# Side-chain replacements in a minibinder against chorismate mutase

The target was chorismate mutase from a Spirochaetales bacterium.

Target sequence: MESRVVAIRGAIQIAEDSCTAIGEATGRLFHAICMANTLLEEEMISIMFSLTPDLKSMNPATALRRNYPSIMVPLFCTQEAVIEGMLPRTIRVIIHCYSTREEIKHIYLDGAATLRRDLENNYS

Starting binder sequence: MYKEELREKLKRLYELIEKNSDFSELVKKVREEIEDNDVIRLVLVIYKYHNGDKEKALEAVEKALEIVDEEDEEEIDEKIKELFEKYFN

Here is the predicted structure of the unmutated complex.
Amino acid sequence: MESRVVAIRGAIQIAEDSCTAIGEATGRLFHAICMANTLLEEEMISIMFSLTPDLKSMNPATALRRNYPSIMVPLFCTQEAVIEGMLPRTIRVIIHCYSTREEIKHIYLDGAATLRRDLENNYS
Amino acid sequence: MYKEELREKLKRLYELIEKNSDFSELVKKVREEIEDNDVIRLVLVIYKYHNGDKEKALEAVEKALEIVDEEDEEEIDEKIKELFEKYFN
């Protein structure tokens, strides 16, 4: 099977806005994505983070570089729009990568699993 | 047959890790010489996670080989993945 470009999504909710909490959560989320998808850095094209507005203490891209000092994948981080009912204190990530796998595993940790479940239930 | 194939892949991976200090060269050789396999890929993930610590990666291979020898073919991959989770924290 030839290689194709895919996007792997992830999210994690954390308890507080602190450098330590953001740093640990970013590492846990990235590790879980790599483990579940057996993903090598050499296959990654980009890593794009977002933060809900209530998370201000640390840039997840900085945290990731500290956990993986030799990482060369382009990193970017943005702030999520403020939407009524949004899940608070959430870090999201999209990793674009090359893959030959048929199945991609998206990773939702801690309170973020609740967010994915809500979307699947069609609130309408 | 799967056990024998995985054992041979792990033994070859061990040799490649021993002989190659540079991660990019290691990955290149692994892709050239070893048919793609989740267990093999996870060893490389472990190696990168520990910033190229050869001893950690070789230990992971050795423990995976023990599981291959001790466990039923149907349980090998899951048992190895459970073992490998201990290298990520």
């Amino acid at each position: 099977m030839e290689s194709r470009v895919v996007a792997i999504r992830g999210a994690i909710q954390i308890a507080e806005d602190s450098c330590t909490a953001i740093g640990e959560a970013t590492g846990r989320l990235f590790h879980a994505i790599c483990m579940a998808n057996t993903l090598l850095e050499e296959e990654m094209i980009s890593i794009m983070f977002s933060l809900t507005p209530d998370l201000k203490s640390m840039n997840p891209a900085t945290a990731l570089r500290r956990n993986y000092p030799s990482i060369m994948v382009p990193l970017f981080c943005t702030q999520e729009a403020v939407i009524e009912g949004m899940l608070p204190r959430t870090i999201r990530v999209i990793i674009h990568c090359y893959s030959t796998r048929e199945e991609i595993k998206h990773i939702y940790l801690d309170g973020a699993a609740t967010l994915r479940r809500d979307l699947e239930n069609n609130y309408s | 047959m799967y056990k024998e194939e995985l054992r041979e892949k792990l033994k070859r991976l061990y040799e490649l890790i021993e002989k190659n200090s540079d991660f990019s060269e290691l990955v290149k050789k692994v892709r050239e010489e070893i048919e793609d396999n989740d267990v093999i890929r996870l060893v490389l993930v472990i190696y990168k996670y520990h910033n190229g610590d050869k001893e950690k990666a070789l230990e992971a291979v050795e423990k995976a080989l023990e599981i291959v020898d001790e466990e039923d073919e149907e349980e090998i991959d899951e048992k190895i993945k459970e073992l490998f989770e201990k290298y990520f924290n």

All structures and binding changes described here were predicted by computer, and none was measured in the laboratory.

## Step 1: Arg41→His

The binder's Arg41→His variant was predicted to be far less able to bind than the template, the best design so far, which here was the starting sequence. Arg41, in helix 3, had lain against target Thr38, hydrogen-bonded to it and its backbone, and formed a salt bridge with target Glu43. Histidine is shorter and mostly uncharged, so it probably could not sustain that network. The variant had no reliable placement on the target, and the template was kept.

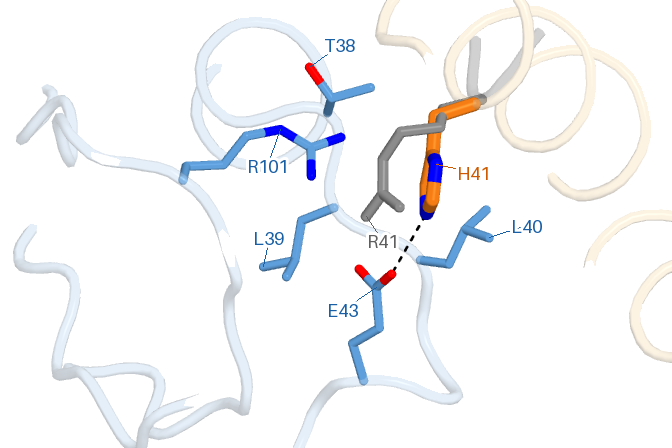
Arg41→His near target Thr38, Glu43 and Arg101, with the old side chain gray, the new one orange and target residues blue. Here and below, any dashes link polar atoms that lie close in one sampled model; the text counts only contacts that most of the models share.

## Step 2: Val45→Phe

In predicted binding, the Val45→Phe variant was essentially unchanged. Val45, in helix 3, had only grazed target Cys34, Leu39 and Leu40, whereas the larger ring rested against target Cys34 and Met35. Binder Asp38 gained a hydrogen bond to target Thr38 while binder Arg41 lost one. This hydrophobic patch apparently had room for a ring without rewarding it, and valine stayed.

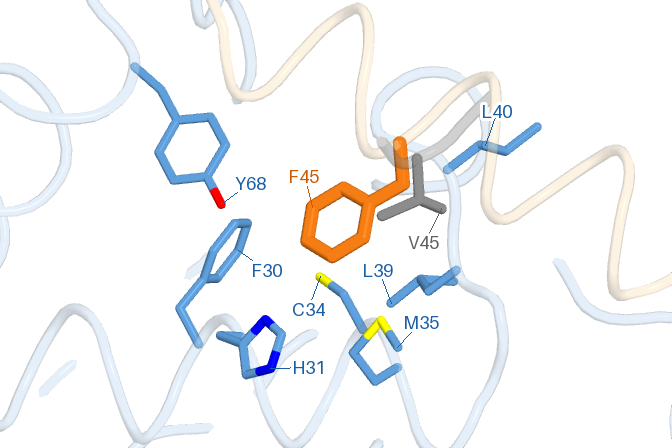
Val45→Phe beside target Cys34, Met35, Leu39 and Leu40.

## Step 3: Leu44→Gln/Tyr49→Phe

For Leu44→Gln/Tyr49→Phe, the computed verdict was that binding fell sharply. Leu44, in helix 3, had leaned on target Leu40, and Tyr49, in the following loop, had brushed target Tyr68. Putting a polar amide against a leucine was a plausible cost, but the variant could not be placed with confidence and the two effects could not be separated. Neither replacement was kept.

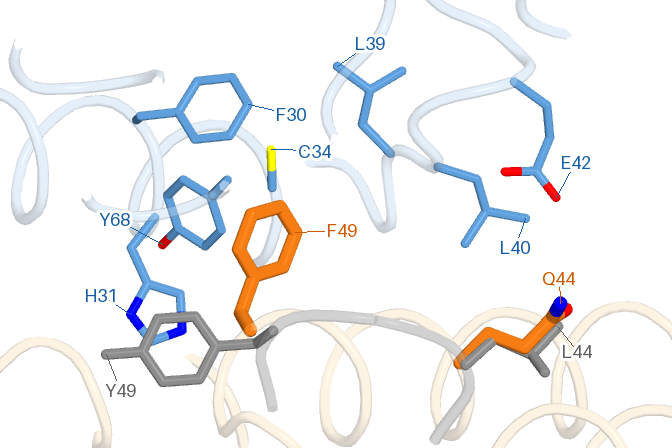
Leu44→Gln/Tyr49→Phe with target Leu40 and Tyr68.

## Step 4: Arg31→Gln/Phe84→Arg

For modelled binding, Arg31→Gln/Phe84→Arg was strongly detrimental. Arg31, in helix 2, had formed a salt bridge with target Glu43, which neutral glutamine cannot do. Phe84, in helix 5, had been in marginal contact with target Met35, an unpromising neighbor for a charge. Either change might explain why no dependable complex emerged, and both were dropped.

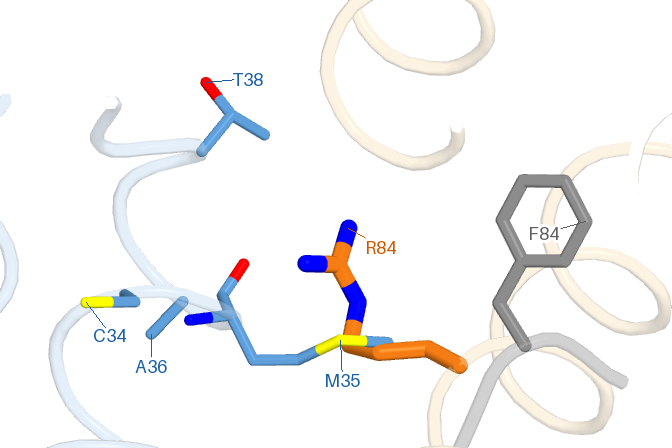
Phe84→Arg near target Met35, with the variant laid onto the earlier design's pose.

## Step 5: Asp36→Ser/Leu42→Phe/Tyr49→Pro

The Asp36→Ser/Leu42→Phe/Tyr49→Pro variant looked, in the prediction, like a worse binder than the template. The loop residues Asp36 and Tyr49 had only skimmed target Thr100 and Tyr68, respectively, but Leu42 in helix 3 had sat firmly on target Met35 and Thr38. A rigid ring may have crowded that spot, although the variant's position was too uncertain to tell. The template stood.

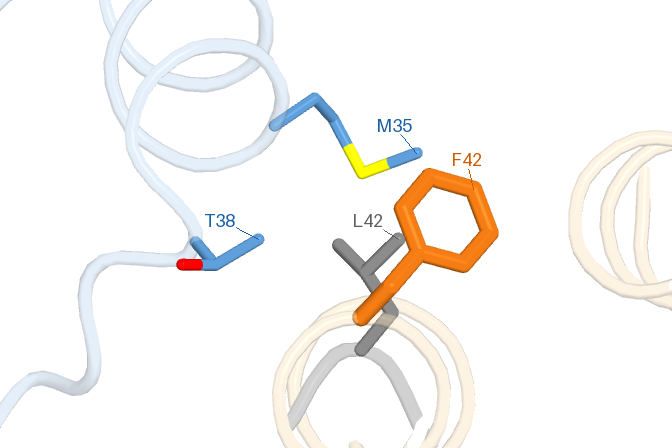
Leu42→Phe against target Met35 and Thr38.

## Step 6: Tyr49→Val

The Tyr49→Val variant was expected to bind about as well as the template. Where tyrosine had scarcely reached target Tyr68, valine settled against both it and target His31, and binder Lys48 drew closer to target Glu41. The added contact brought no clear benefit, but it suggested that this loop position did not need an aromatic ring. Valine was not adopted.

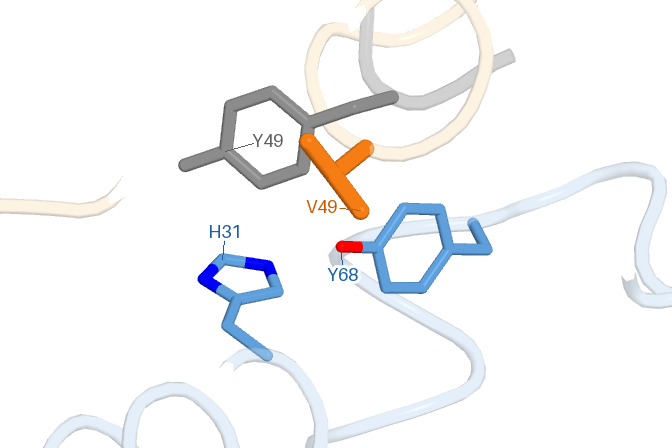
Tyr49→Val beside target His31 and Tyr68.

## Step 7: Val45→Trp/Tyr49→Ile

As far as predicted binding went, the Val45→Trp/Tyr49→Ile variant was impaired. Trp45 reached much further than valine, covering target Cys34, Leu39, Leu40 and Tyr68 and hydrogen-bonding to the Leu39 backbone, while Ile49 made no lasting contact. Binder Asp38 and Glu85 gained hydrogen bonds to target Thr38 and His31, respectively, and binder Arg41 lost one to Thr38. These mostly richer contacts did not explain the decline, and the pair was discarded.

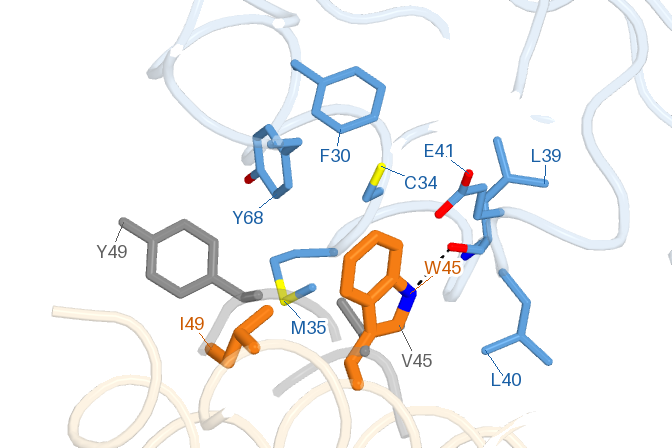
Val45→Trp/Tyr49→Ile with target Cys34, Leu39, Leu40 and Tyr68.

## Step 8: Val27→Asn/Val45→Phe/Lys48→Val

The prediction for Val27→Asn/Val45→Phe/Lys48→Val was that binding went down. Val27, in helix 2, had rested on target Glu42, and Lys48, in helix 3, had made a salt bridge with target Glu41 and a hydrogen bond to target Ser70. No trustworthy arrangement was found for the variant. Since Phe45 alone had been neutral, suspicion fell on the other replacements or on the combination, and none was retained.

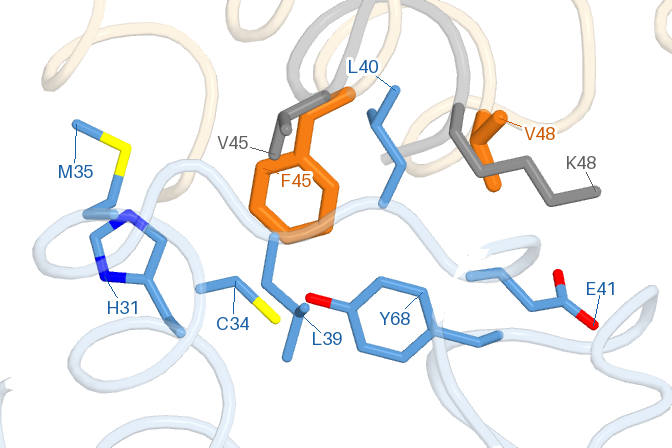
Val45→Phe and Lys48→Val near target Met35, Leu40, Glu41 and Tyr68.

## Step 9: Arg31→Tyr/Arg41→Gly/Glu85→Ala

Arg31→Tyr/Arg41→Gly/Glu85→Ala was predicted to be highly detrimental to binding. It removed both arginines that had paired with target Glu43, and shortened Glu85 in helix 5, which had lain against target Met35. Glycine also tends to weaken a helix. The complex was poorly defined, consistent with step 1, though no single replacement could be blamed. The template remained.

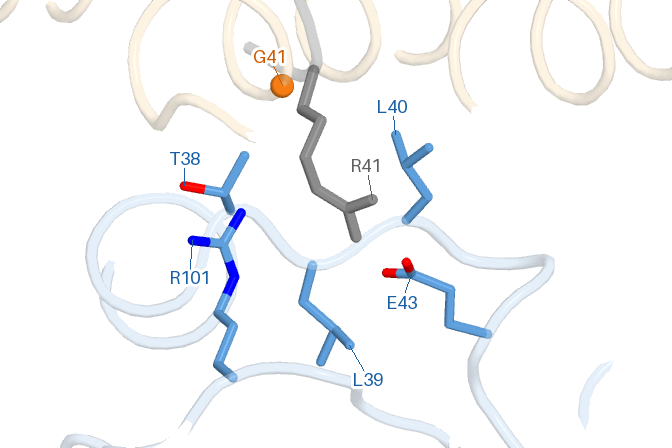
Arg41→Gly near target Thr38, Glu43 and Arg101.

## Step 10: Asp36→Arg/Val45→Ile

The Asp36→Arg/Val45→Ile variant looked like a better binder than the template in the model. Arg36 hydrogen-bonded to target Thr100, which aspartate had hardly reached. Ile45, one carbon larger than valine, turned glancing contact into close packing against target Thr38 and Leu39, and binder Asp38 gained a hydrogen bond to Thr38. A snugger nonpolar fit may have helped, but neither replacement was tested alone. This variant became the template.

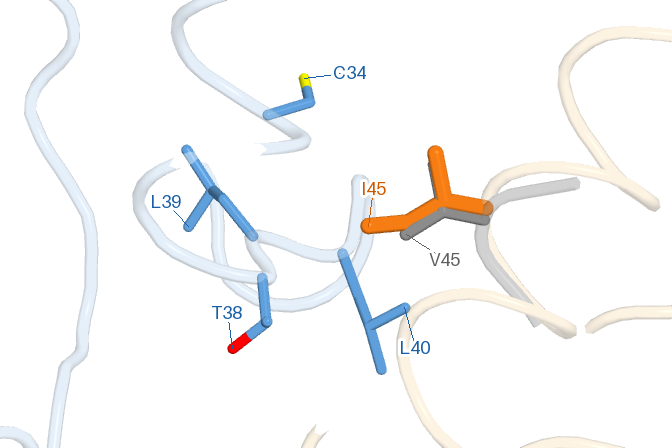
Val45→Ile among target Cys34, Thr38, Leu39 and Leu40.

## Step 11: Ser24→Lys/Asp38→Thr/Arg41→Trp

The Ser24→Lys/Asp38→Thr/Arg41→Trp variant was predicted to be much less able to bind. Ser24, in helix 2, had only brushed target Glu42. In helix 3, however, Asp38 and Arg41 had both hydrogen-bonded to target Thr38 and formed salt bridges with target Arg101 and Glu43, respectively. Removing both charges probably undid this complementary arrangement, and the variant had no credible placement. It was set aside.

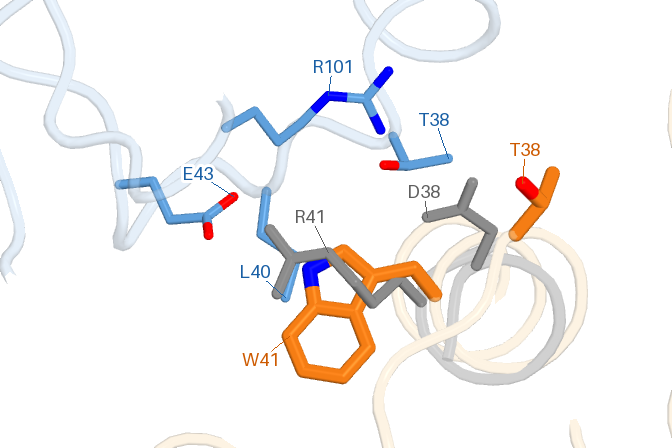
Asp38→Thr and Arg41→Trp with target Thr38, Glu43 and Arg101.

## Step 12: Arg36→Leu

In computed binding, the Arg36→Leu variant was improved. The loop gave up its hydrogen bond to target Thr100, and leucine made only faint contact with target Leu40. That bond was evidently dispensable, but the contacts offered little explanation for the gain. Leu36 was carried into the template.

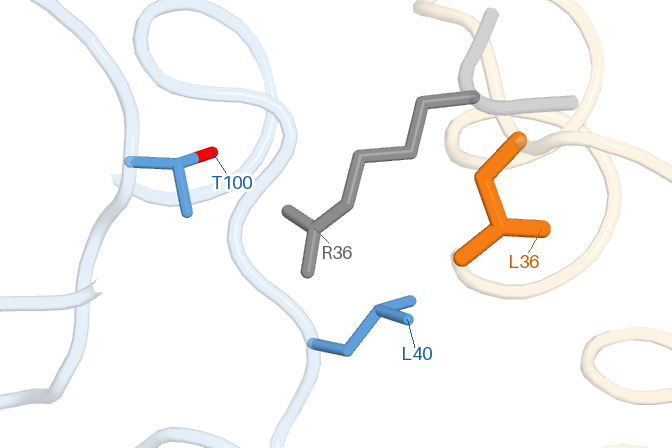
Arg36→Leu near target Leu40 and Thr100.

## Step 13: Leu36→Gly/Val39→Gly/Tyr49→Pro

For Leu36→Gly/Val39→Gly/Tyr49→Pro, predicted binding was far down. Leu36 had grazed target Leu40, Val39 in helix 3 had made no regular target contact, and Tyr49 had by now been resting on target Tyr68. Two glycines could have loosened the start of helix 3, although the lack of a reliable complex left this a guess. The template was unchanged.

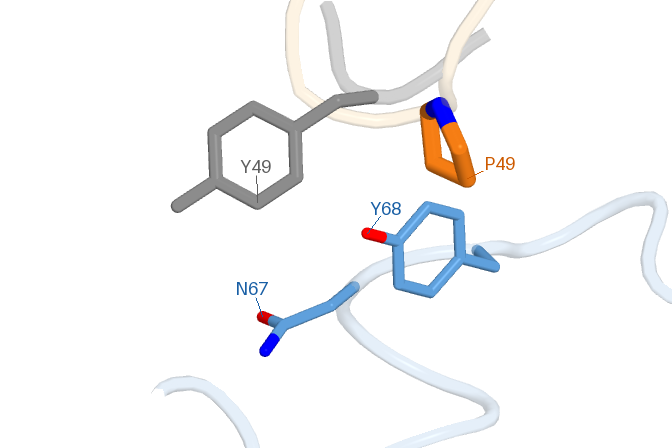
Tyr49→Pro near target Asn67 and Tyr68, with the variant laid onto the earlier design's pose.

## Step 14: Phe23→Trp/Leu36→Ile

For expected binding, Phe23→Trp/Leu36→Ile was detrimental. Phe23, in helix 2, had lain against target Glu42, which the bulkier tryptophan only skimmed, and Ile36 lost leucine's light contact with target Leu40. Binder Arg41 gained a hydrogen bond to target Thr38, and binder Tyr49 met target His31. Poorer fit at either replaced site may have outweighed those gains, and the pair was not kept.

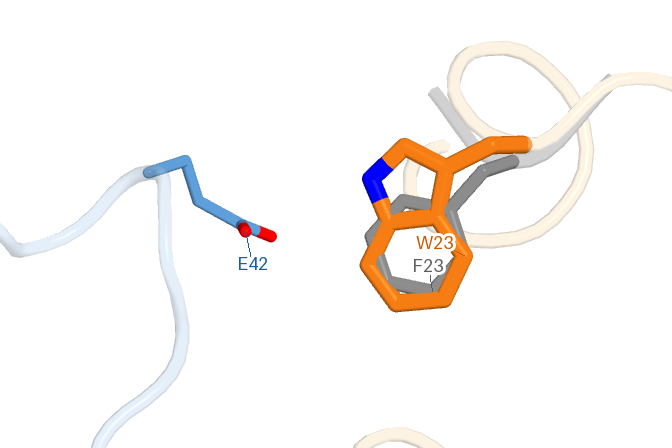
Phe23→Trp beside target Glu42.

## Step 15: Tyr49→Pro/Tyr87→Phe

The Tyr49→Pro/Tyr87→Phe variant looked, by prediction, like a better binder than the template. Pro49 touched target His31 and Tyr68 only lightly, giving up tyrosine's firmer contact with Tyr68. Position 87, in helix 5, had no consistent target contact with either residue. Elsewhere, binder Arg31 gained a salt bridge with target Glu42 and binder Ile45 reached target Met35, while binder Phe23 and Phe88 lost packing contacts.

The binder may have reseated itself slightly, though which replacement mattered was unclear. Proline's presence in steps 5 and 13 had thus not shown it to be harmful in itself. Both replacements entered the template.

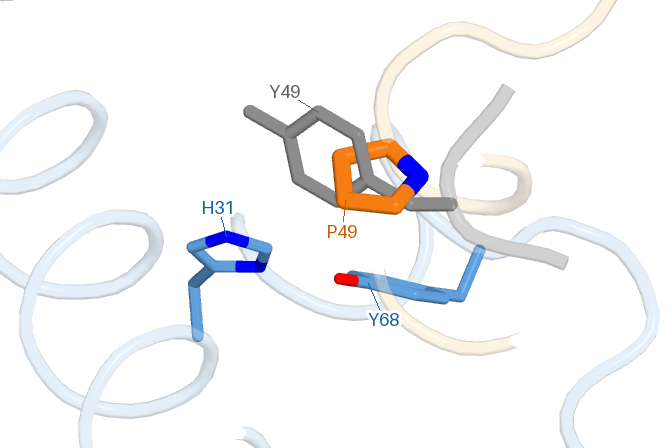
Tyr49→Pro beside target His31 and Tyr68.

## Step 16: Ser21→Gly/Lys48→Ala/Leu83→Lys

The Ser21→Gly/Lys48→Ala/Leu83→Lys variant was predicted to be far better able to bind. Positions 21, in a loop, and 83, in helix 5, made no sustained target contact before or after. Ala48 kept lysine's contact with target Tyr68 but gave up the packing and salt bridge with target Glu41. Binder Asn51 gained a hydrogen bond to target Ser70 and binder Asn89 reached target Met35, while binder Arg31 lost its packing against target Glu42 and its salt bridge with Glu43.

A small, helix-favoring alanine may have let the adjoining loop approach the target, but the other replacements could have acted through the fold. All three were carried forward.

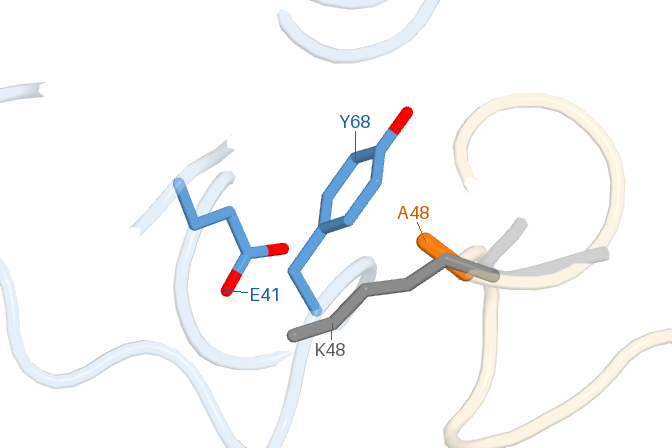
Lys48→Ala near target Glu41 and Tyr68.

## Step 17: Val27→Arg/Ile45→Asn/Asn51→Trp

In modelled binding, the Val27→Arg/Ile45→Asn/Asn51→Trp variant was severely impaired. Arg27 formed a salt bridge with target Glu42, which valine had only grazed. However, Ile45 had nestled among target Cys34, Met35, Thr38, Leu39 and Leu40, and polar asparagine merely brushed them. In the loop, Trp51 lay on target His31, abandoning asparagine's contact with target Pro69 and hydrogen bond to Ser70.

Binder Ile46 also left target Met35, and binder His50 lost its backbone hydrogen bond with target Asn67. Binder Phe88 traded a backbone hydrogen bond to target His31 for packing against His31 and Met35. The new contacts apparently could not compensate for a weakened hydrophobic center and loop, and the template was retained.

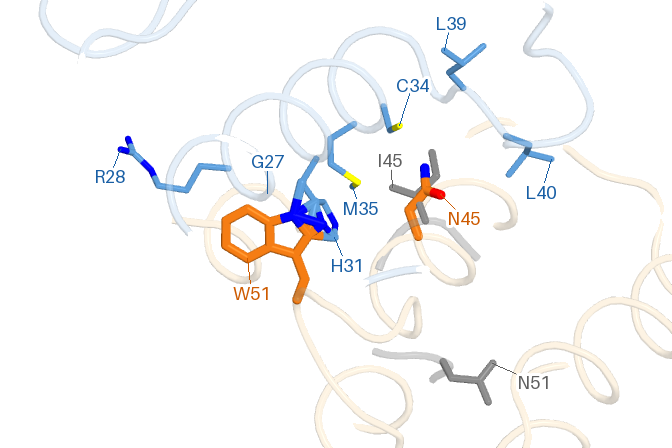
Ile45→Asn and Asn51→Trp with target His31, Cys34, Met35, Leu39 and Leu40.

## Step 18: Tyr47→Ala

The prediction for Tyr47→Ala was that binding stayed flat. Although position 47 belonged to helix 3, neither residue there made persistent contact with the target, which probably explained why so large a truncation mattered so little. Tyrosine stayed.

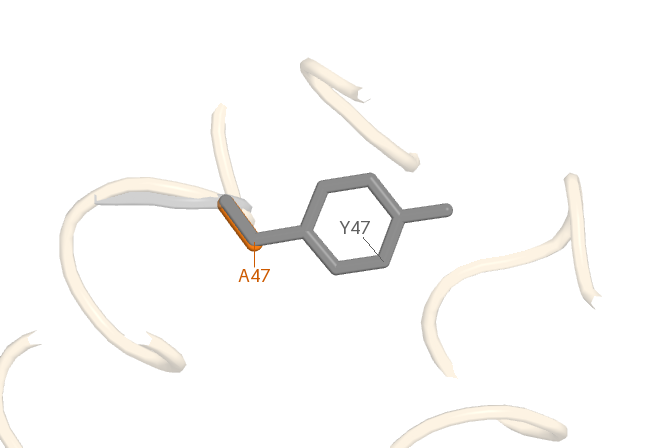
Tyr47→Ala, with no target residue close enough to be drawn.

## The resulting design and the target's preferences

The best design was that of step 16, which had a confidently modelled interface and was predicted to bind far better than the start. Relative to the starting binder, it carried Ser21→Gly/Asp36→Leu/Val45→Ile/Lys48→Ala/Tyr49→Pro/Leu83→Lys/Tyr87→Phe.

Final binder sequence: MYKEELREKLKRLYELIEKNGDFSELVKKVREEIELNDVIRLVLIIYAPHNGDKEKALEAVEKALEIVDEEDEEEIDEKIKEKFEKFFN

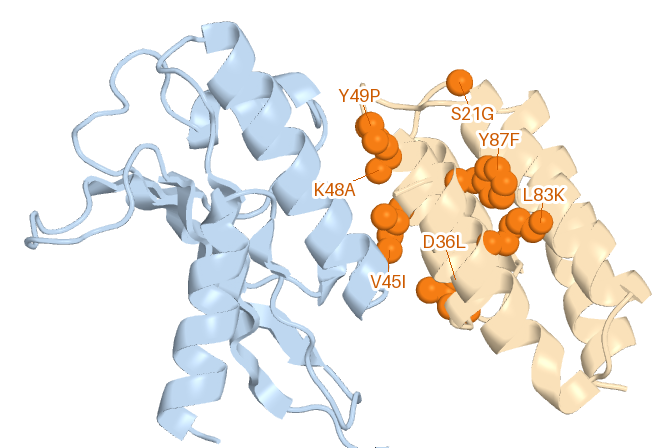
The whole final complex, with the target pale blue, the binder pale orange and side chains that differ from the start as orange spheres.

The predictions favored an interface carried by binder helix 3, with aliphatic side chains at Leu42, Leu44, Ile45 and Ile46 covering the target patch of Cys34, Met35, Thr38, Leu39 and Leu40. Beside it, they favored an acid at binder position 38 for target Arg101, and arginine at position 41 for target Glu43 and the Thr38 backbone. Arg41 had the firmest support, since replacing it alone was enough for a large predicted loss. Binder Arg31 added a salt bridge with target Glu42, and the end of helix 5 met target His31 and Met35.

Around target Tyr68, the favored design had compact residues, Ala48 and Pro49. Binder His50 bonded backbone to backbone with target Asn67, and the polar binder residues Asn51 and Ser24 hydrogen-bonded to target Ser70. At binder position 36, leucine was preferred to arginine.

The predictions argued against removing the charges at binder positions 38 and 41, putting polar residues at 44 or 45, or placing glycine within helix 3, although most of that evidence came from combined replacements. They also gave no reason to put a large ring at position 45, or to add a hydrogen bond or salt bridge at the expense of the close nonpolar fit.